Client: An arginine on one of the target's loops catches my eye at this site. What are we working with?

Consultant: The target is a DUF6438 domain-containing protein from Tenacibaculum, possibly one domain of it, and the binder is a nanobody. Every structure and outcome here is a model's prediction, with nothing measured at the bench.

Client: The target sequence is: MKHIVLVLIAIALTSCSSSKNIKEDALLYFGKTQCLGKCPVFDMYLFEDGKVLYEGFKNVTLLGKHESKITTEEIKDIKQRLEKIDFSAKEKLTRDIPNTVLKFKGKKLIAQNNEEIKDLLILLEKIKL

The starting nanobody is: QVQLVESGGGLVQAGGSLRLSCAASGSDDEILFMGWYRQAPGKQRELVAVISSYGGTRYADSVEGRSTISSDNAKNTVYLQLSSLKPEDTAVYYCNALILKGGRARGGKDYWGQGTQVTVSS

Structure prediction before any mutation:
């Protein structure tokens, strides 16, 4: 009885840690969500080591899962730009143009016409996949 | 199964007011947008008002100044207050919600209510 209980507790703790660590491993989540028009829909994850994971769903030139890598210098540049963003910014949103979602260090920004992040988005969209 | 249930429609005289409600149920996922669209006979569906979970509201020009969208922190319920109603506001009003799975694009989906009729008599 005691051995079975100990095993179950250990398994549960391991499972919880694994799920939480996966979400925390990415430096940046960059995505575009669906709209009521022809909006690109994709998820992209950028990691501290320069790994890039991408999945395209709709209205994108690349469908499905793709991986690539960028340099440590490029990651450092992107991270520096992310640190300057006002993630508390609010803007008027509409359902008929693309939504950009950024997640960084537990903060989330949703943007459509945010001039502060325009140059960062250009860099992210130029990443070769 | 996500469900959006509208209520509060009906017949009202011009110059009157209505409050529409929409309750979303059946998901623990993030609702990114909730809002109202309307469709009059023979016309295309048009935005009325939208509220996002990350701040801000937007109104169609035709209802700006005489409508207010708000949400209830008991959660997943959005309200549309319409005032100074005109016969041209007559339409079926649809609730919409964009729900994201895990705050990502993967699995994100738009849901629609069945609609509630608003009729404004002269």
């Amino acid at each position: 009885m005691k051995h079975i209980v100990l095993v179950l507790i250990a398994i549960a703790l391991t499972s919880c840690s694994s799920s939480k660590n996966i979400k925390e491993d990415a430096l940046l989540y960059f995505g575009k969500t669906q709209c009521l028009g022809k909006c690109p829909v994709f998820d992209m994850y950028l990691f501290e080591d320069g790994k890039v994971l991408y999945e395209g769903f709709k209205n994108v030139t690349l469908l499905g899962k793709h991986e690539s890598k960028i340099t440590t210098e490029e990651i450092k540049d992107i991270k520096q730009r992310l640190e300057k963003i006002d993630f508390s910014a609010k803007e008027k949103l509409t359902r008929d143009i693309p939504n950009t979602v950024l997640k960084f260090k537990g903060k989330k920004l949703i943007a459509q016409n945010n001039e502060e992040i325009k140059d960062l988005l250009i860099l992210l969209e130029k990443i070769k996949l | 199964q996500v469900q959006l249930v509208e209520s509060g429609g009906g017949l009202v005289q011009a110059g009157g007011s209505l409050r529409l409600s929409c309750a979303a149920s059946g998901s623990d996922d993030e609702i990114l947008f909730m809002g109202w669209y309307r469709q009059a006979p023979g016309k295309q569906r048009e935005l009325v008002a939208v509220i996002s979970s990350y701040g801000g509201t937007r109104y169609a020009d035709s209802v700006e100044g005489r409508s207010t969208i708000s949400s209830d922190n008991a959660k997943n319920t959005v309200y549309l207050q319409l005032s100074s109603l005109k016969p041209e506001d007559t339409a079926v009003y649809y609730c919409n919600a964009l729900i994201l799975k895990g705050g990502r694009a993967r699995g994100g989906k738009d849901y629609w209510g069945q609609g509630t009729q608003v009729t404004v008599s002269s």

Numbering runs sequentially along each chain, without an antibody scheme. What do the nanobody swaps G102S and A105T do?

Consultant: Both lie in CDR3. G102's backbone hydrogen-bonds to target K103, while A105 makes backbone bonds to target Y29 and D43 and rests against T33, F42 and F57. The design ranks far lower, with no reliable placement. Either larger side chain may crowd this closely fitted loop. The start remains the parent sequence, which only a higher-ranking design replaces.

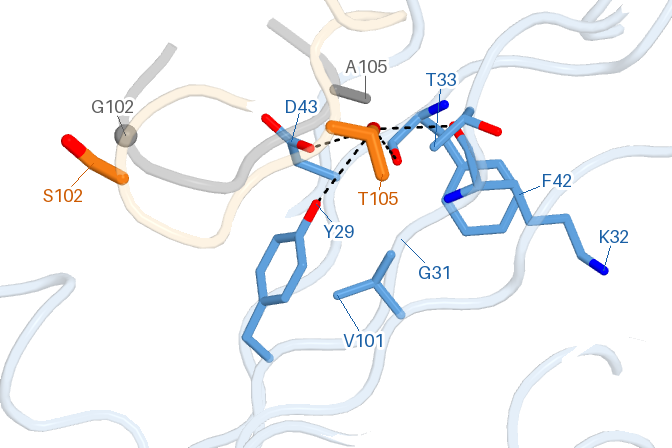
A105T and G102S near target Y29, T33, F42 and D43, with old side chains gray, new ones orange and target residues blue. These views use one predicted model apiece and draw its polar contacts as dashes; some don't hold up in repeat predictions, and the text doesn't count them.

Client: What about Y54F with G103S?

Consultant: Y54 in CDR2 leans on target I110, and G103 in CDR3 grazes target Y29, V101 and K103. Predicted binding is greatly reduced, and the model cannot settle on a pose. The missing hydroxyl or the lost glycine flexibility could be responsible.

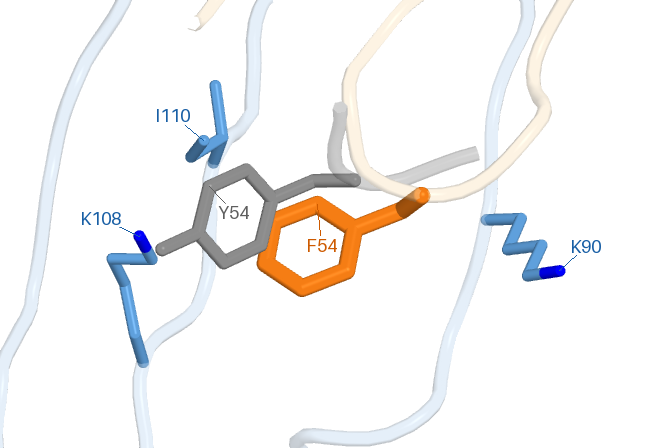
Y54F beside target K90, K108 and I110.

Client: And E30I with R58D?

Consultant: E30 in CDR1 forms a salt bridge with target K108, and R58 in CDR2 lies against target T94. This scores below the parent sequence. I30 still contacts K108, but D58 hardly reaches T94, and CDR3 loses packing on target R95 and F42. Aspartate may be too short, though the swaps aren't separated.

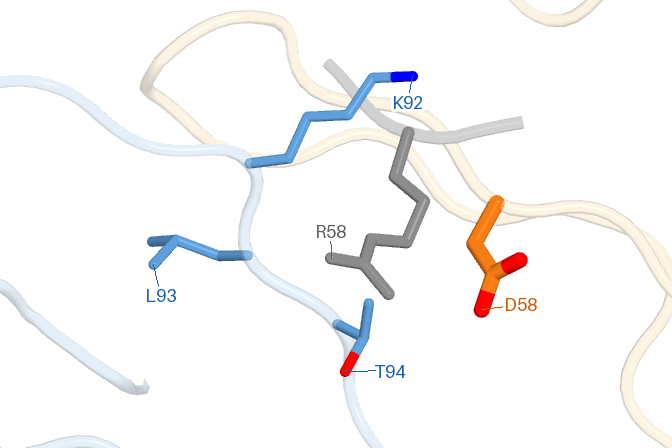
R58D with target K92, L93 and T94.

Client: How do S53I and K109R fare?

Consultant: S53 in CDR2 has no consistent partner, and K109 in CDR3 just brushes target Q34. The modelled interaction gets stronger, so both swaps enter the parent sequence. I53 packs against target I110, and binder Y54 and T57 gain hydrogen bonds to target I110 and K92, though A105 leaves target F42. R109 still only brushes Q34, so better CDR2 seating is the likelier explanation.

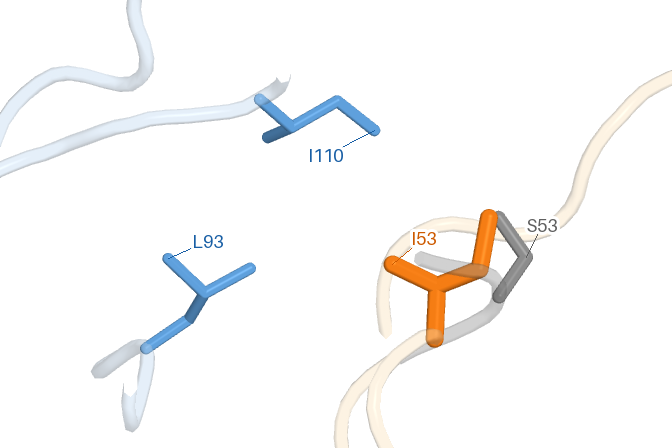
S53I next to target L93 and I110.

Client: Suppose we make Y54E and R104W?

Consultant: Y54 now contacts target K90, L93 and I110 and bonds to I110's backbone. R104 in CDR3 lies along target Y29 and Y45. The pair is predicted to destabilize the complex severely, leaving no trustworthy pose. Glutamate probably suits those greasy CDR2 partners poorly, and tryptophan may be too bulky.

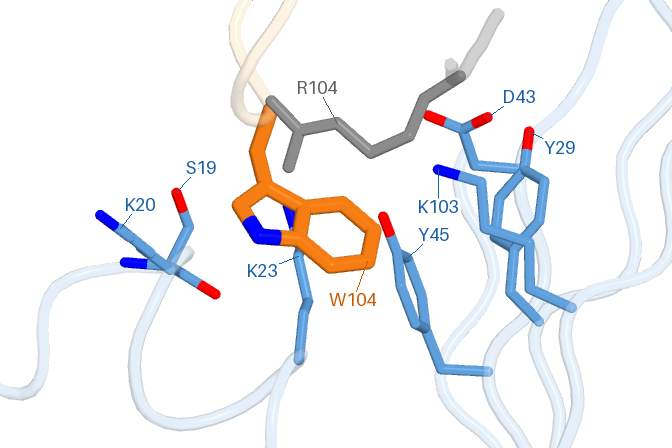
R104W, overlaid on the parent pose, near target Y29, D43 and Y45.

Client: What happens with F33I, Y54L and L100Y?

Consultant: F33 in CDR1 covers target L93, T94 and R95, Y54 sits among target K90, L93 and I110, and L100 in CDR3 meets target T33. The design scores far below the parent sequence and has no dependable placement. Branched side chains may not replace the two flat rings, or tyrosine may overfill position 100.

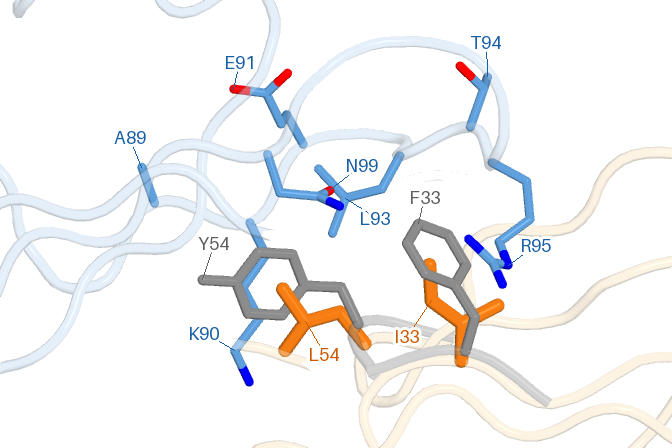
Y54L and F33I, overlaid on the parent pose, with target K90, L93, T94 and R95.

Client: And V50W with R109N?

Consultant: V50 in CDR2 touches target R95, while R109 skims target Q34. Predicted binding is reduced. W50 reaches both T94 and R95, and N109 stays marginal, but binder I53 loses its packing on target I110 and Y54 its bond there. The large ring may nudge CDR2 out of place.

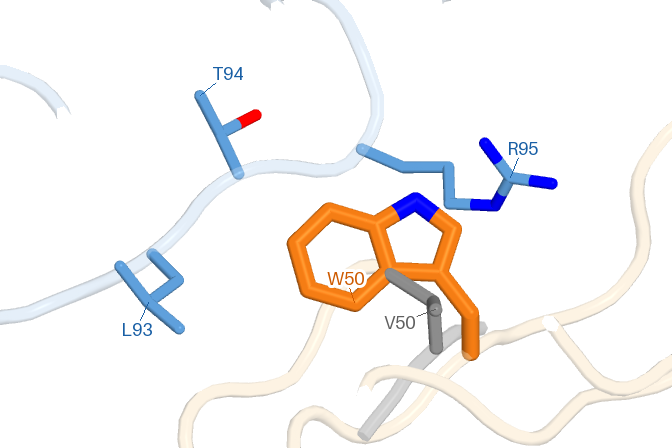
V50W against target L93, T94 and R95.

Client: Where do E30I, G56N and R106S take us?

Consultant: E30 pairs with target K108, and G56 in CDR2 has no stable contact. R106 in CDR3 makes a backbone bond to target D43, a salt bridge with E55 and a contact with F57. This ranks higher, and all three swaps join the parent sequence.

N56 packs on target K92 and bonds to L93's backbone. S106 keeps the backbone bond and F57 contact and adds a side-chain bond to D43, while I30 rests on K108. Binder A105 gains target G31 and K32, although I53 and T57 lose their recent contacts. The new hydrogen bonds plausibly outweigh the lost salt bridges, but no swap is isolated.

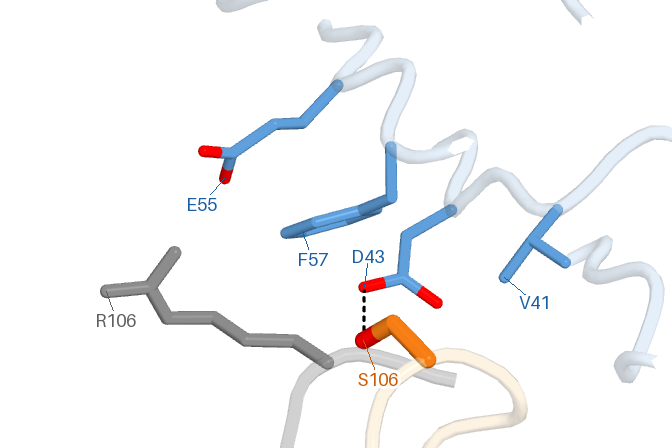
R106S with target V41, D43, E55 and F57.

Client: What of L32R, F33K and L100M?

Consultant: L32 in CDR1 contacts target N99 and I110, F33 spans target L93 to R95, and L100 meets target T33. The modelled interaction gets much weaker, with no clear pose. Putting positive charges on a hydrophobic patch near target R95 is a likely cause.

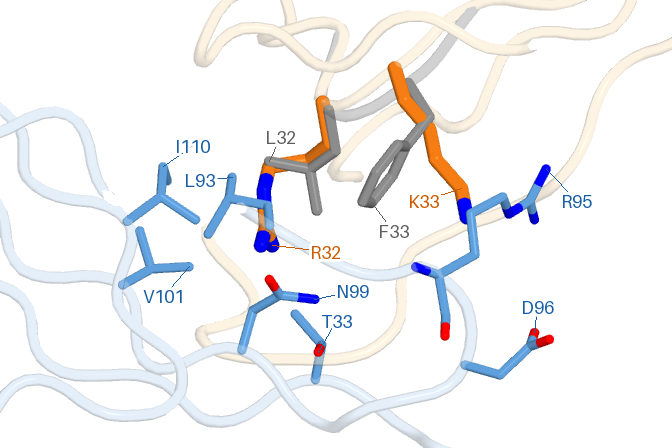
F33K and L32R, overlaid on the parent pose, near target L93, R95, N99 and I110.

Client: How about N56Y, A105V and S106N?

Consultant: N56 engages target K92 and L93, A105 nestles against target Y29 and G31 to T33, and S106 bonds twice to target D43. The design ranks far lower. Y56 loses the L93 bond and N106 both D43 bonds. V105 touches more residues, but that may reflect crowding, and binder R104 ends up near the like-charged target K23.

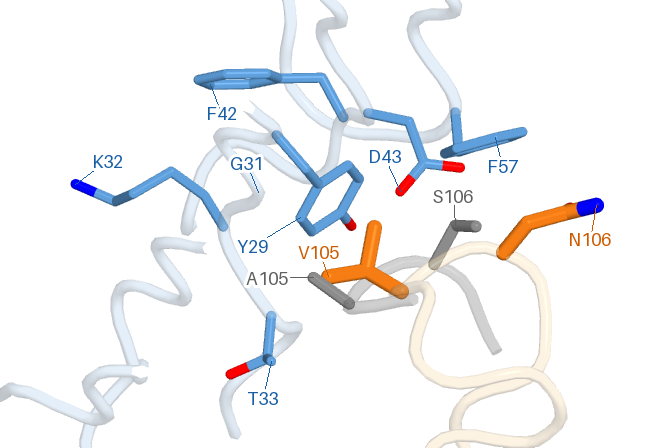
A105V and S106N among target Y29, G31, T33, D43 and F57.

Client: And I30P with S52N?

Consultant: I30 rests on target K108, and S52 in CDR2 on target L93. Predicted binding is sharply reduced. P30 nearly loses K108. N52 keeps L93, but binder N56 no longer bonds there, and V50 and L100 lose target R95 and T33. Proline's rigidity or asparagine's extra size may disturb the loops.

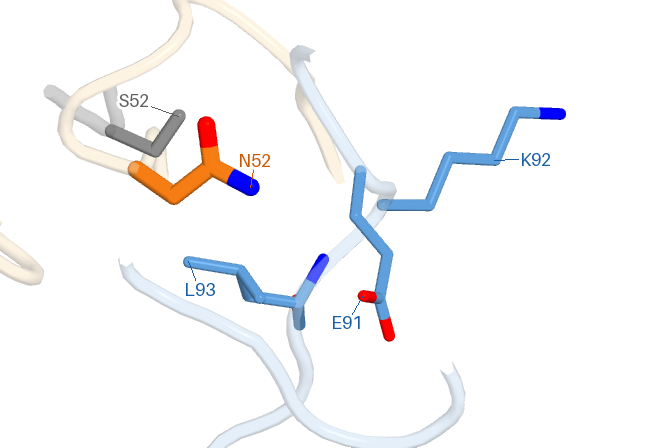
S52N beside target E91, K92 and L93.

Client: What do L32I and F33L do?

Consultant: L32 sits on target N99 and I110, and F33 on target L93 to R95. The swaps are predicted to destabilize the complex. The binder shifts, neither new residue holds a contact, and its V50 and L100 lose packing too. Both positions stay hydrophobic, so shape seems to matter here.

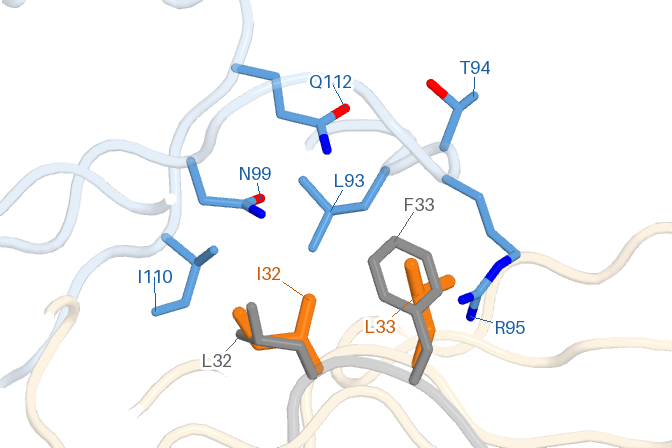
F33L and L32I with target L93, R95, N99 and I110.

Client: What about R104P and S106T?

Consultant: R104 lies against target Y29 and D43, and S106 bonds to D43 and touches target F57. This scores far below the parent sequence. P104 keeps only Y29 and T106 only F57, and binder G103 loses its backbone bond to target K103. Proline or threonine's added methyl may distort the loop.

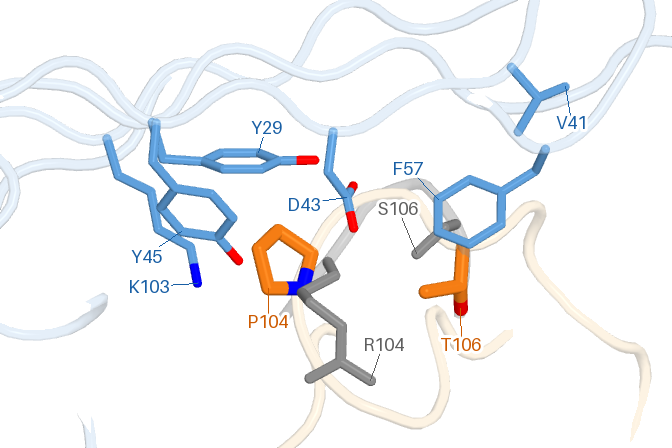
R104P and S106T near target Y29, D43 and F57.

Client: And N96R with R104N?

Consultant: N96 in CDR3 hydrogen-bonds to target R95, and R104 contacts target Y29 and D43. The modelled interaction gets far weaker. R96 brings a positive charge up to R95, which probably repels it, while the shorter N104 retains Y29 but loses D43.

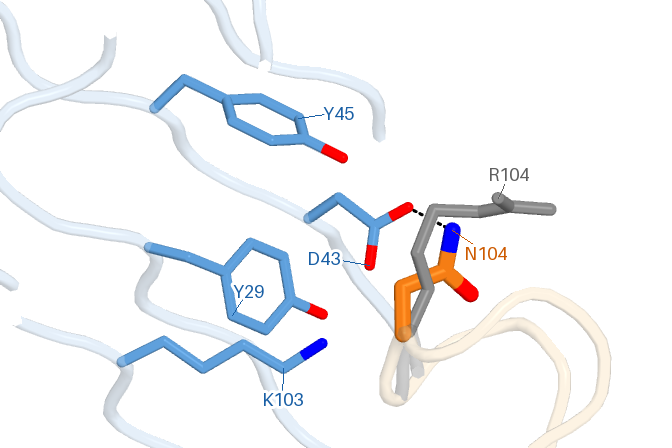
R104N with target Y29, D43, Y45 and K103.

Client: How does Y54V with A105Q come out?

Consultant: Y54 packs on target K90, L93 and I110, bonding to I110, and A105 fits against target Y29 and G31 to T33. The design ranks far lower and lacks a credible pose. Valine probably cannot match tyrosine's reach, and glutamine may not fit alanine's space.

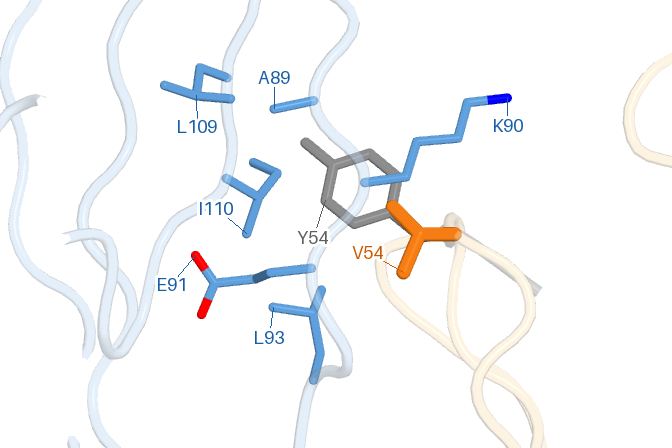
Y54V, overlaid on the parent pose, near target K90, L93 and I110.

Client: And A105Q with D110Y?

Consultant: A105 has that same niche, and D110 in CDR3 forms a salt bridge with target R95. Predicted binding is heavily reduced, with no convincing placement. Crowding at 105 is again plausible, but tyrosine also removes R95's charge partner.

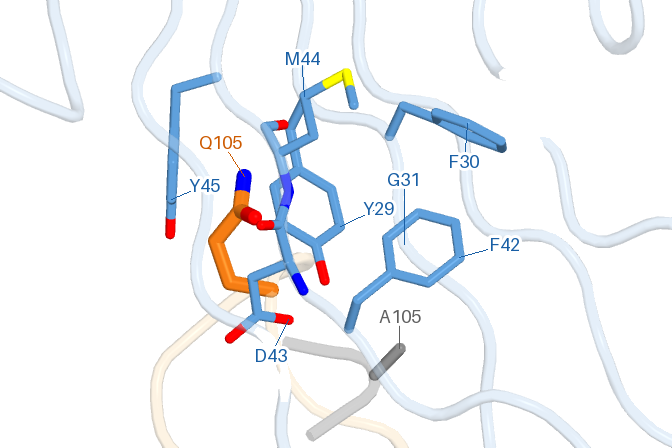
A105Q, overlaid on the parent pose, with target Y29, G31, F42 and D43.

Client: What about I53K, L100V and R104K?

Consultant: I53 now only grazes target L93, K108 and I110, L100 touches target T33, and R104 meets target Y29 and D43. This scores far below the parent sequence, and its pose is unresolved. The contacts don't reveal why, though K53 could be repelled by target K108.

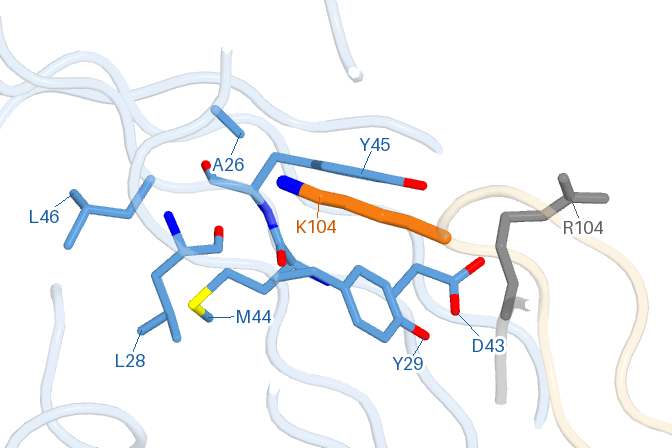
R104K, overlaid on the parent pose, near target Y29, D43 and Y45.

Client: Which design is best overall?

Consultant: The one carrying E30I, S53I, G56N, R106S and K109R. It ranks far higher than the start, with a confidently predicted interface.

Its sequence is: QVQLVESGGGLVQAGGSLRLSCAASGSDDIILFMGWYRQAPGKQRELVAVISIYGNTRYADSVEGRSTISSDNAKNTVYLQLSSLKPEDTAVYYCNALILKGGRASGGRDYWGQGTQVTVSS

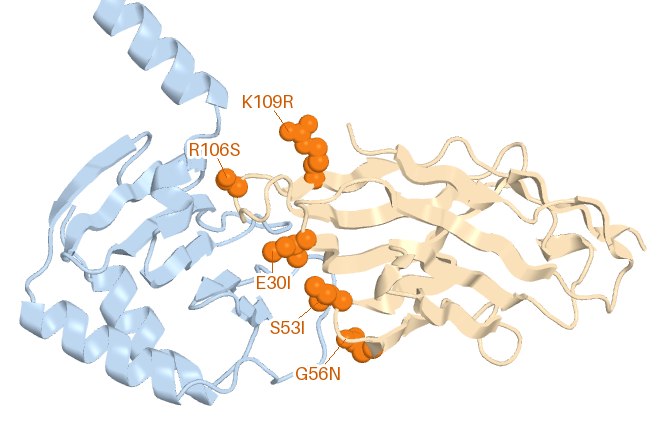
The final complex, target pale blue and binder pale orange, with side chains that differ from the start as orange spheres.

Client: So what does this target want?

Consultant: Swaps always come in groups, so individual preferences are inferred. Around target R95, the predictions favor binder F33 and a compact V50 for packing, N96 for a hydrogen bond and D110 for opposite charge. Along target L93 and I110, they favor leucine at 32, a small serine at 52, tyrosine at 54 and asparagine at 56, the last two bonding to the target's backbone.

At target Y29 to T33 and D43, they favor a close-fitting CDR3, with leucine at 100, glycines at 102 and 103, arginine at 104, alanine at 105 and serine at 106. They disfavor positive charge near target R95, losing the rings at binder 33 and 54, proline at 30 or 104, and anything larger than alanine at 105.